# Fitting a minibinder to petunia arogenate dehydratase 2

How can a small protein cover a surface that mixes greasy side chains, opposite charges and exposed backbone? Burying hydrophobic groups is favorable, but polar groups stripped of water need new partners. That is the problem at this helix-and-strand site on the prephenate dehydratase domain of arogenate dehydratase 2 from Petunia hybrida.

Target sequence: RVAYQGVRGAYSESAAEKAYPNCEAVPCEQFDTAFEAVERWLVDRAVLPIENSLGGSIHRNYDLLLRHRLHIVGEVKLAIRHCLLANNGVKIEDLKRVLSHPQALAQCENNLTKLGLVREAVDDTAGAAKYIAFQQLKDAGAVASLAAARIYGLNVLAQDIQDDSDNVTRFLMLAR

Starting 64-residue binder: MRKYQKVKLFYWEDENEPPVVLIIIRYKDEEGNFDGYEVLIFRDPSPEQQEELKKLAEEIEKKI

In silico complex, binder last:
Amino acid sequence: RVAYQGVRGAYSESAAEKAYPNCEAVPCEQFDTAFEAVERWLVDRAVLPIENSLGGSIHRNYDLLLRHRLHIVGEVKLAIRHCLLANNGVKIEDLKRVLSHPQALAQCENNLTKLGLVREAVDDTAGAAKYIAFQQLKDAGAVASLAAARIYGLNVLAQDIQDDSDNVTRFLMLAR
Amino acid sequence: MRKYQKVKLFYWEDENEPPVVLIIIRYKDEEGNFDGYEVLIFRDPSPEQQEELKKLAEEIEKKI
Repeated sequence: RVAYQGVRGAYSESAAEKAYPNCEAVPCEQFDTAFEAVERWLVDRAVLPIENSLGGSIHRNYDLLLRHRLHIVGEVKLAIRHCLLANNGVKIEDLKRVLSHPQALAQCENNLTKLGLVREAVDDTAGAAKYIAFQQLKDAGAVASLAAARIYGLNVLAQDIQDDSDNVTRFLMLAR
Repeated sequence: MRKYQKVKLFYWEDENEPPVVLIIIRYKDEEGNFDGYEVLIFRDPSPEQQEELKKLAEEIEKKI
């Protein structure tokens, strides 16, 4: 079992599966919860994003590493490939707005501007995909992973919409 | 001038990857307020370099 912060379809889930191909990935609402789950033997490992090639270091997670008595047992790099997702039957021209994490929206700035979409910030990319699918929104898309499209049954209107092709997040694998 | 507040050294190696040493240093200012991080990553350090890095972290910890 491998804990990560987010919901199903998050890039952290993909990182857990890349590091441990047959793992049971366990979503946690907050990073602190993932750390505590490892400390309390509720899971075997956690994955923690520590650095993104475009966004830099994730400083809050350094505090968690300093405050907790966990070990780093490995590292995985995940290429971040943003997709524009929408519900079935929705075309790009039907969209008025796009939801995602602020960092993901920033990473797709040029492509989203060309499409004339209003950017709406939410807490995470997979959560945006989940939200538009659950609410059956016809005027909104989400920026998220291809995995999120499969999980939430969304159509991929465009792939690789991040402005820079070199978009990699480094994840650390944590153990007790 | 900023001062050391906390330091940790992490070491790992993966079967197909060289060893890695990571040192995280948290700083405070003269008033005790947070004053940034320094993150040092050393990939494929020799055993001698690994020992030097352990000593560095210990020396920093003594100054806290």

Every structure and binding effect here is computed rather than measured. Each round mutates the parent, meaning the best design so far. Target residues are always labelled as such; all others belong to the binder.

## Round 1: F10L/I41D

F10, on strand 1, packs against target L65 and I72, while I41, on strand 3, has no lasting contact. How does F10L/I41D affect recognition of the target?

Prediction: Recognition suffers, and the parent stays. D41 forms a salt bridge with target R170, but L10 loses target L65 and W12 loses target V73. The lost packing may outweigh the new charge pair.

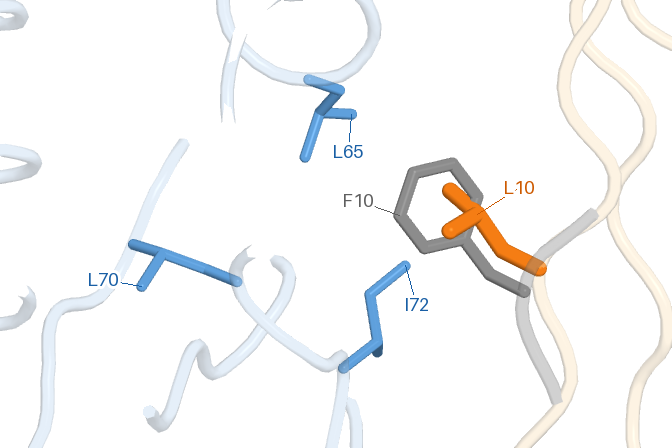
F10L near target L65, L70 and I72, with the old side chain gray, the new one orange and target residues blue. Here and below, any dashes link polar atoms that lie close in one sampled model; the text goes by what most predictions agree on, which may be fewer bonds.

## Round 2: K8R/I41T

K8, on strand 1, rests on target L66 and hydrogen-bonds to the backbone of target L65, L66 and H68. I41 has no steady partner. Would K8R/I41T hold the target more firmly?

Prediction: Yes, slightly, and it becomes the parent. R8 bonds to the backbone of target L65, H68 and L70, and T41 hydrogen-bonds to target R170. Arginine's broad guanidinium group plausibly suits the carbonyls where the target helix ends, though either mutation could be responsible.

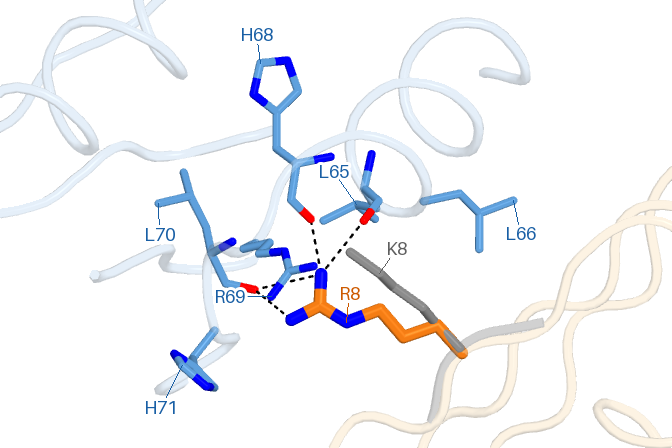
K8R beside target L65, L66, H68 and L70.

## Round 3: L9Y/K62R

Neither L9, on strand 1, nor K62, in the binder's helix, keeps contact with the target. Would you keep L9Y/K62R or drop it?

Prediction: Either way; binding hardly shifts, so the parent stays. Neither new side chain engages the target, and small contact changes elsewhere have no evident net effect.

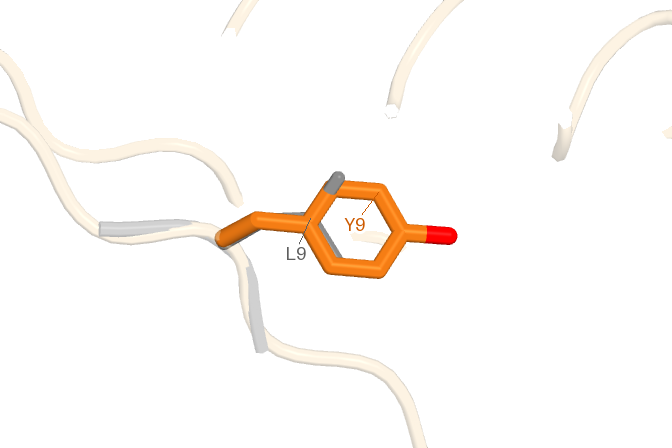
L9Y, with no target residue near enough to draw.

## Round 4: D14E/L22M

Loop residue D14 grazes target V73, and L22, on strand 2, brushes target I72 and L172. Could D14E/L22M cost the binder some grip?

Prediction: No, the grip tightens, and both mutations carry forward. E14 lies against target G74 and hydrogen-bonds to the backbone of target E75. M22 makes only glancing contacts, and T41 loses its bond to target R170. Glutamate's extra reach is the likelier explanation, although it is not tested alone.

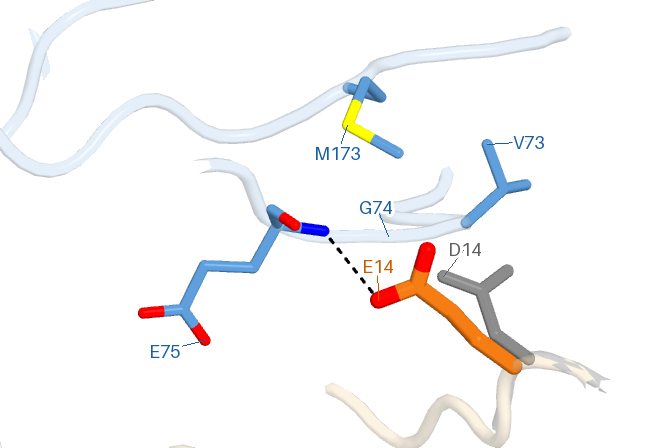
D14E beside target V73, G74, E75 and M173.

## Round 5: F10Y/Y37L/V39F

F10 touches target L65 and I72. On strand 3, Y37 covers target H59, Y62 and D63, hydrogen-bonding to the last, and V39 meets target Y62. Which binds more strongly, F10Y/Y37L/V39F or the parent?

Prediction: Neither; they look equivalent, and the parent stays. Y10 bonds to the backbone of target L65, and F39 adds target S57 and H59. L37 keeps the packing but loses the hydrogen bond. Gains and losses may cancel.

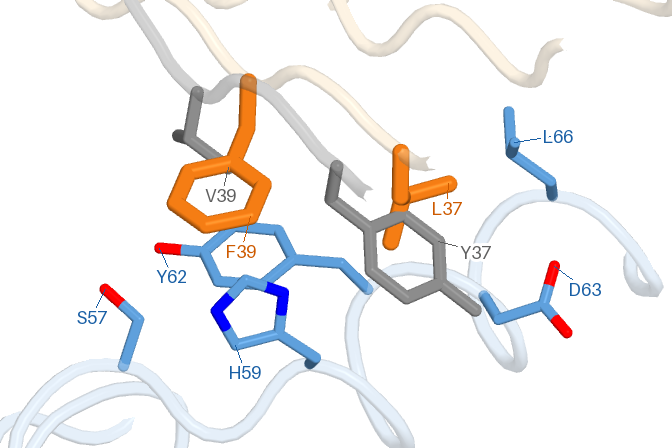
Y37L and V39F near target S57, H59, Y62 and D63.

## Round 6: R8K/E31S/I60L

R8 has its backbone bonds and also leans on target R69. Loop residue E31 and helix residue I60 lack steady contacts. What does R8K/E31S/I60L do to recognition?

Prediction: Recognition suffers, so the parent remains. K8 packs against target L66 but gives up target R69 and the bond to target L70. Since S31 and L60 stay unengaged, lysine's narrower bonding is the likely cause.

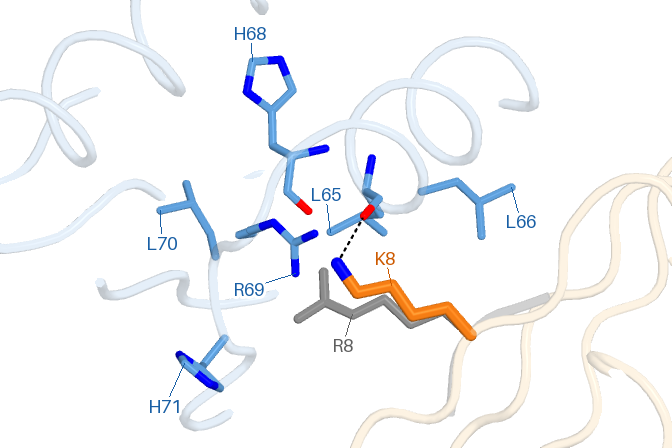
R8K beside target L65, L66, H68, R69 and L70.

## Round 7: R8L/R43K

R8 bonds to the target backbone. R43, on strand 3, forms a salt bridge with target E75 while lying near the like-charged target R170. Would the binder hold on more firmly with R8L/R43K?

Prediction: No, far less firmly, and the variant is discarded. It cannot be placed reliably, so its contacts are unknown. Leucine's side chain cannot donate hydrogen bonds, which probably matters, but R43K may contribute.

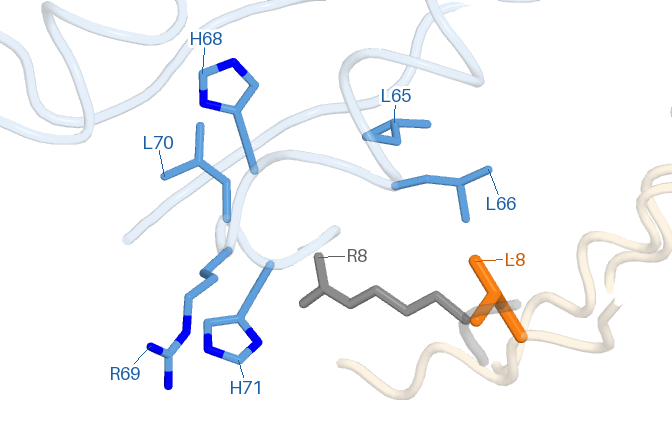
R8L with target L65, H68 and L70.

## Round 8: Y11L/E17K/P47K

Y11, on strand 1, skims target I72. Loop residue E17 and helix residue P47 have no regular partners. Is Y11L/E17K/P47K one to keep or drop?

Prediction: Keep it; binding improves slightly, making this the parent. L11 still skims target I72, K17 just reaches target E75, and K47 stays unengaged. Reversing the charge near that acidic residue could help, but the contacts offer no clear explanation.

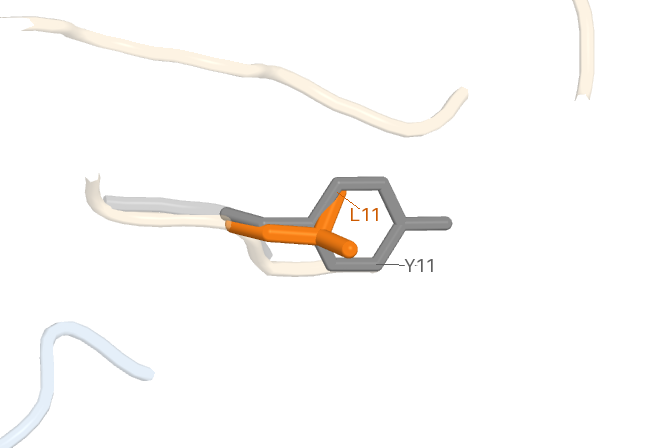
Y11L, with no target residue within drawing range.

## Round 9: Q5D/E61N/K62R

Q5, on strand 1, and helix residues E61 and K62 make no sustained target contact. Could Q5D/E61N/K62R loosen the grip?

Prediction: No, the grip stays about as before, and the parent is retained. W12 picks up target L172, but the replacements find no partners, which probably explains their small effect.

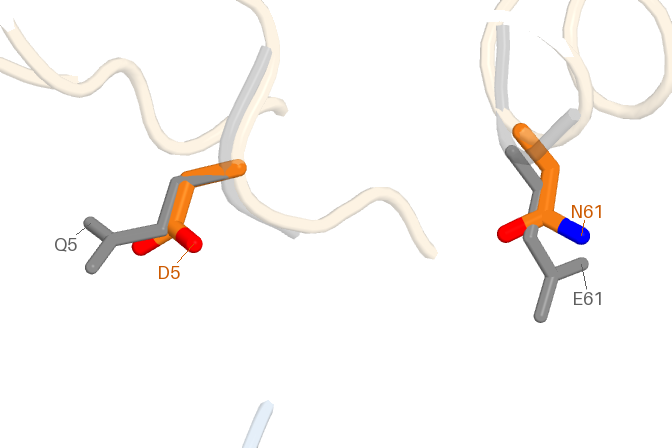
Q5D and E61N, with no target residue close enough to show.

## Round 10: R8E/E14V

R8 bonds to the backbone of target L65, H68 and L70, and E14 to that of target E75. How does R8E/E14V rank against the parent?

Prediction: The parent binds far more strongly and stays. No trustworthy pose emerges for the variant. Glutamate cannot donate hydrogen bonds to carbonyls, and valine's side chain forms none, so both backbone attachments are probably lost together.

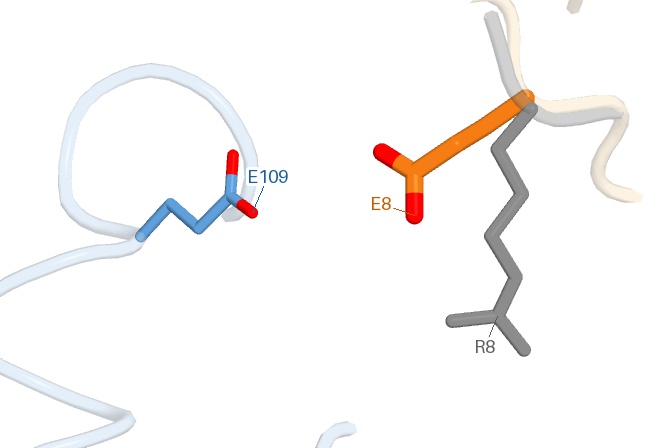
R8E and target E109, with the parent overlaid on the variant's pose.

## Round 11: R8K/Y27R

R8 spans the backbone from target L65 to L70, whereas Y27, on strand 2, has no persistent contact. How does recognition respond to R8K/Y27R?

Prediction: It suffers slightly, and the parent stands. K8 again loses target R69 and L70, and R27 finds no partner. New packing by W12 on target L172, and by M22 on target I50 and L172, may soften the loss.

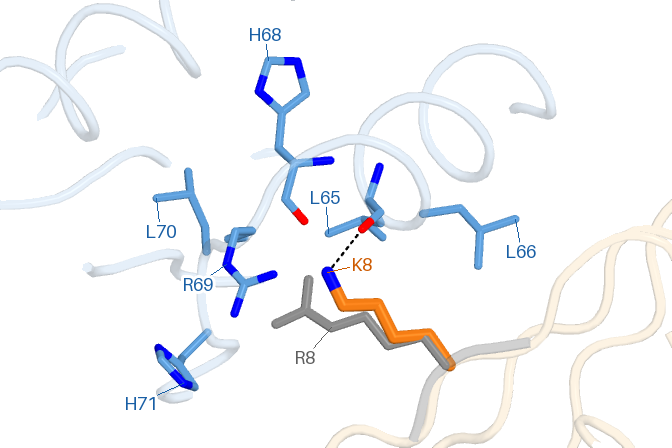
R8K among target L65, L66, H68, R69 and L70.

## Round 12: E14D/E31N

E14 rests on target G74 and bonds to the backbone of target E75, while E31 is unengaged. Would E14D/E31N give a firmer hold?

Prediction: No, a weaker one, so neither mutation is kept. D14 only grazes target V73, G74 and M173, and W12 trades target E75 for target L172. With N31 also unengaged, the likely reason is that aspartate, despite its identical charge, is too short for the backbone bond.

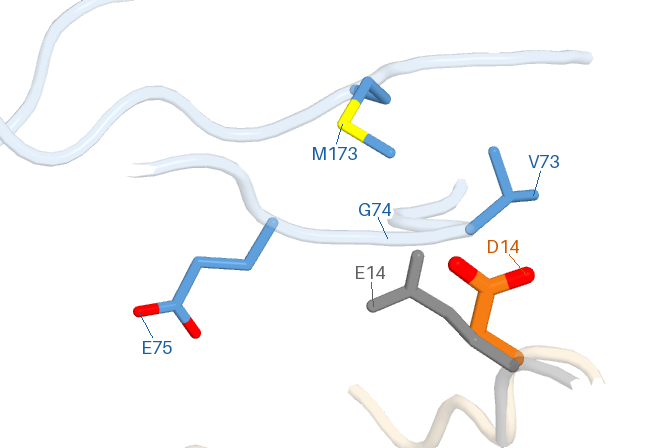
E14D beside target V73, G74, E75 and M173.

## Round 13: Q5D/K6A/Q49E

K6, on strand 1, lies against target L66. Q5 and helix residue Q49 have no stable contacts. Should Q5D/K6A/Q49E be kept or dropped?

Prediction: Drop it; binding suffers. A6 scarcely reaches target L66, W12 loses target E75, and Y37 loses its bond to target D63. Lysine's hydrocarbon stem may provide useful cover for the leucine, though the added negative charges could also matter.

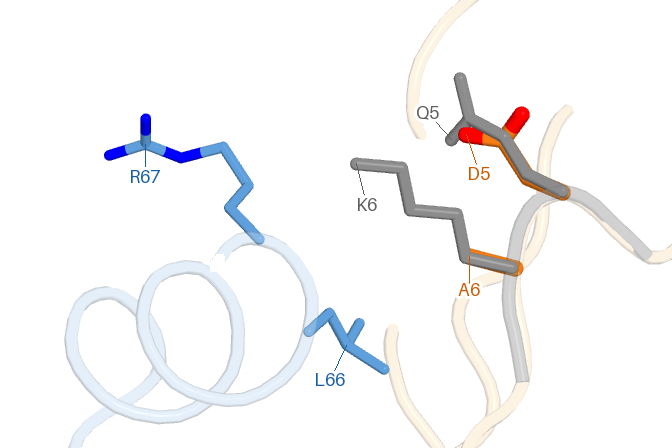
K6A and Q5D with target L66 and R67.

## Round 14: E14T/V39Y

E14 engages target G74 and E75, and V39 sits against target Y62. Could E14T/V39Y cost some grip?

Prediction: Yes, the grip loosens greatly, and the parent stays. T14 loses the backbone bond and merely brushes target V73 and G74. Y39 keeps target Y62 and adds a hydrogen bond to target E51. Threonine's short reach probably hurts, but the contacts do not fully explain so large a drop.

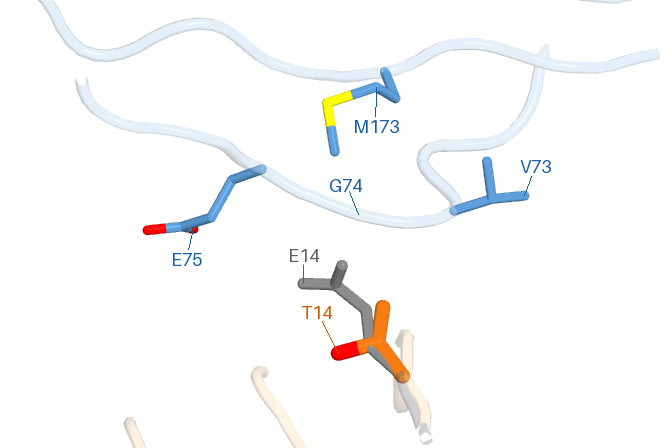
E14T near target V73, G74, E75 and M173.

## Round 15: E14D/T41I

E14 bonds to the backbone of target E75, while T41 now only skims target R170. Which is the stronger binder, E14D/T41I or the parent?

Prediction: The parent, which is retained. D14 touches target V73, G74 and E75 only lightly, and I41 skims target R170 much as threonine does. As in round 12, the missing backbone bond is the likely cause.

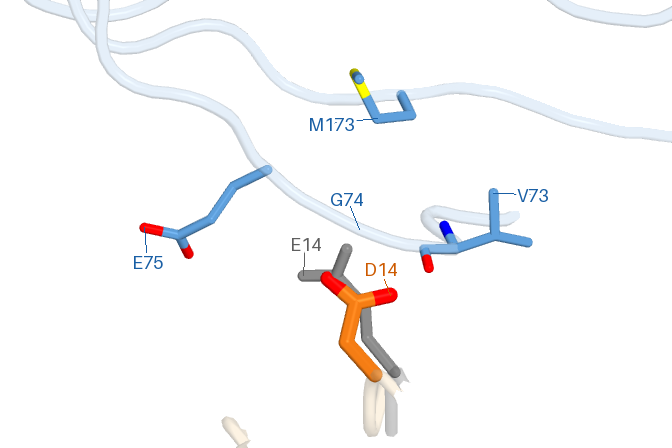
E14D with target V73, G74, E75 and M173.

## Round 16: F10W/Y37F/V39T

F10 meets target L65 and I72, Y37 hydrogen-bonds to target D63 while covering its helix, and V39 touches target Y62. What is the effect of F10W/Y37F/V39T on recognition?

Prediction: Recognition suffers, and the parent stays. W10 adds target H71 and bonds to the backbone of target L70, which R8 relinquishes. F37 adds target L66 but loses the hydrogen bond, and T39 keeps target Y62. Tryptophan may compete with R8, though no single mutation can be blamed.

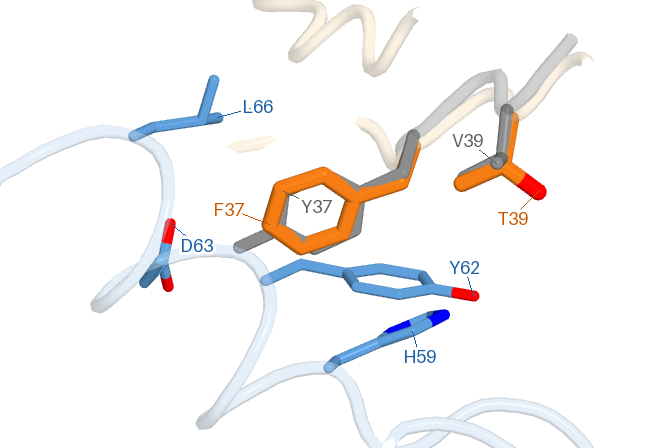
Y37F and V39T near target H59, Y62, D63 and L66.

## What does this target want from a binder?

The best design carries K8R/Y11L/D14E/E17K/L22M/I41T/P47K, from rounds 2, 4 and 8. It is predicted to bind far better than the start, with moderate confidence in the modelled interface.

Final sequence: MRKYQKVRLFLWEEENKPPVVMIIIRYKDEEGNFDGYEVLTFRDPSKEQQEELKKLAEEIEKKI

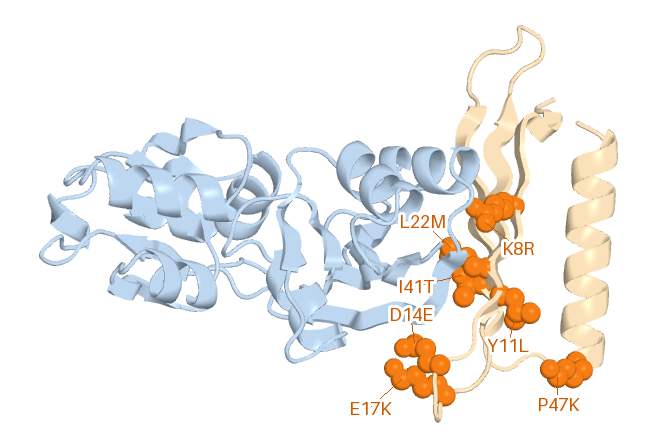
The final complex, with the target pale blue, the binder pale orange and side chains that differ from the start as orange spheres.

The predictions favor long polar side chains that reach the target's backbone: arginine at position 8 for target L65, H68 and L70, and glutamate at position 14 for target E75. Every variant replacing either fares worse, even with the charge preserved, although each also carries other mutations.

Around them, the favored design packs F10, W12, I24 and V39 across the surface formed by target Y62, L65, L66 and I72, with K6 also covering target L66. R26 and Y37 pair with target D63, and R43 with target E75. Of these, W12, I24 and R26 are never mutated, so their importance is inferred from contacts alone.

The predictions argue against shorter or nonpolar side chains at positions 8 and 14, an acid at 8, and probably alanine at 6. Positions 10, 37 and 39 tolerate one combined change, but no tested variant there improves modelled binding, even when it adds contacts.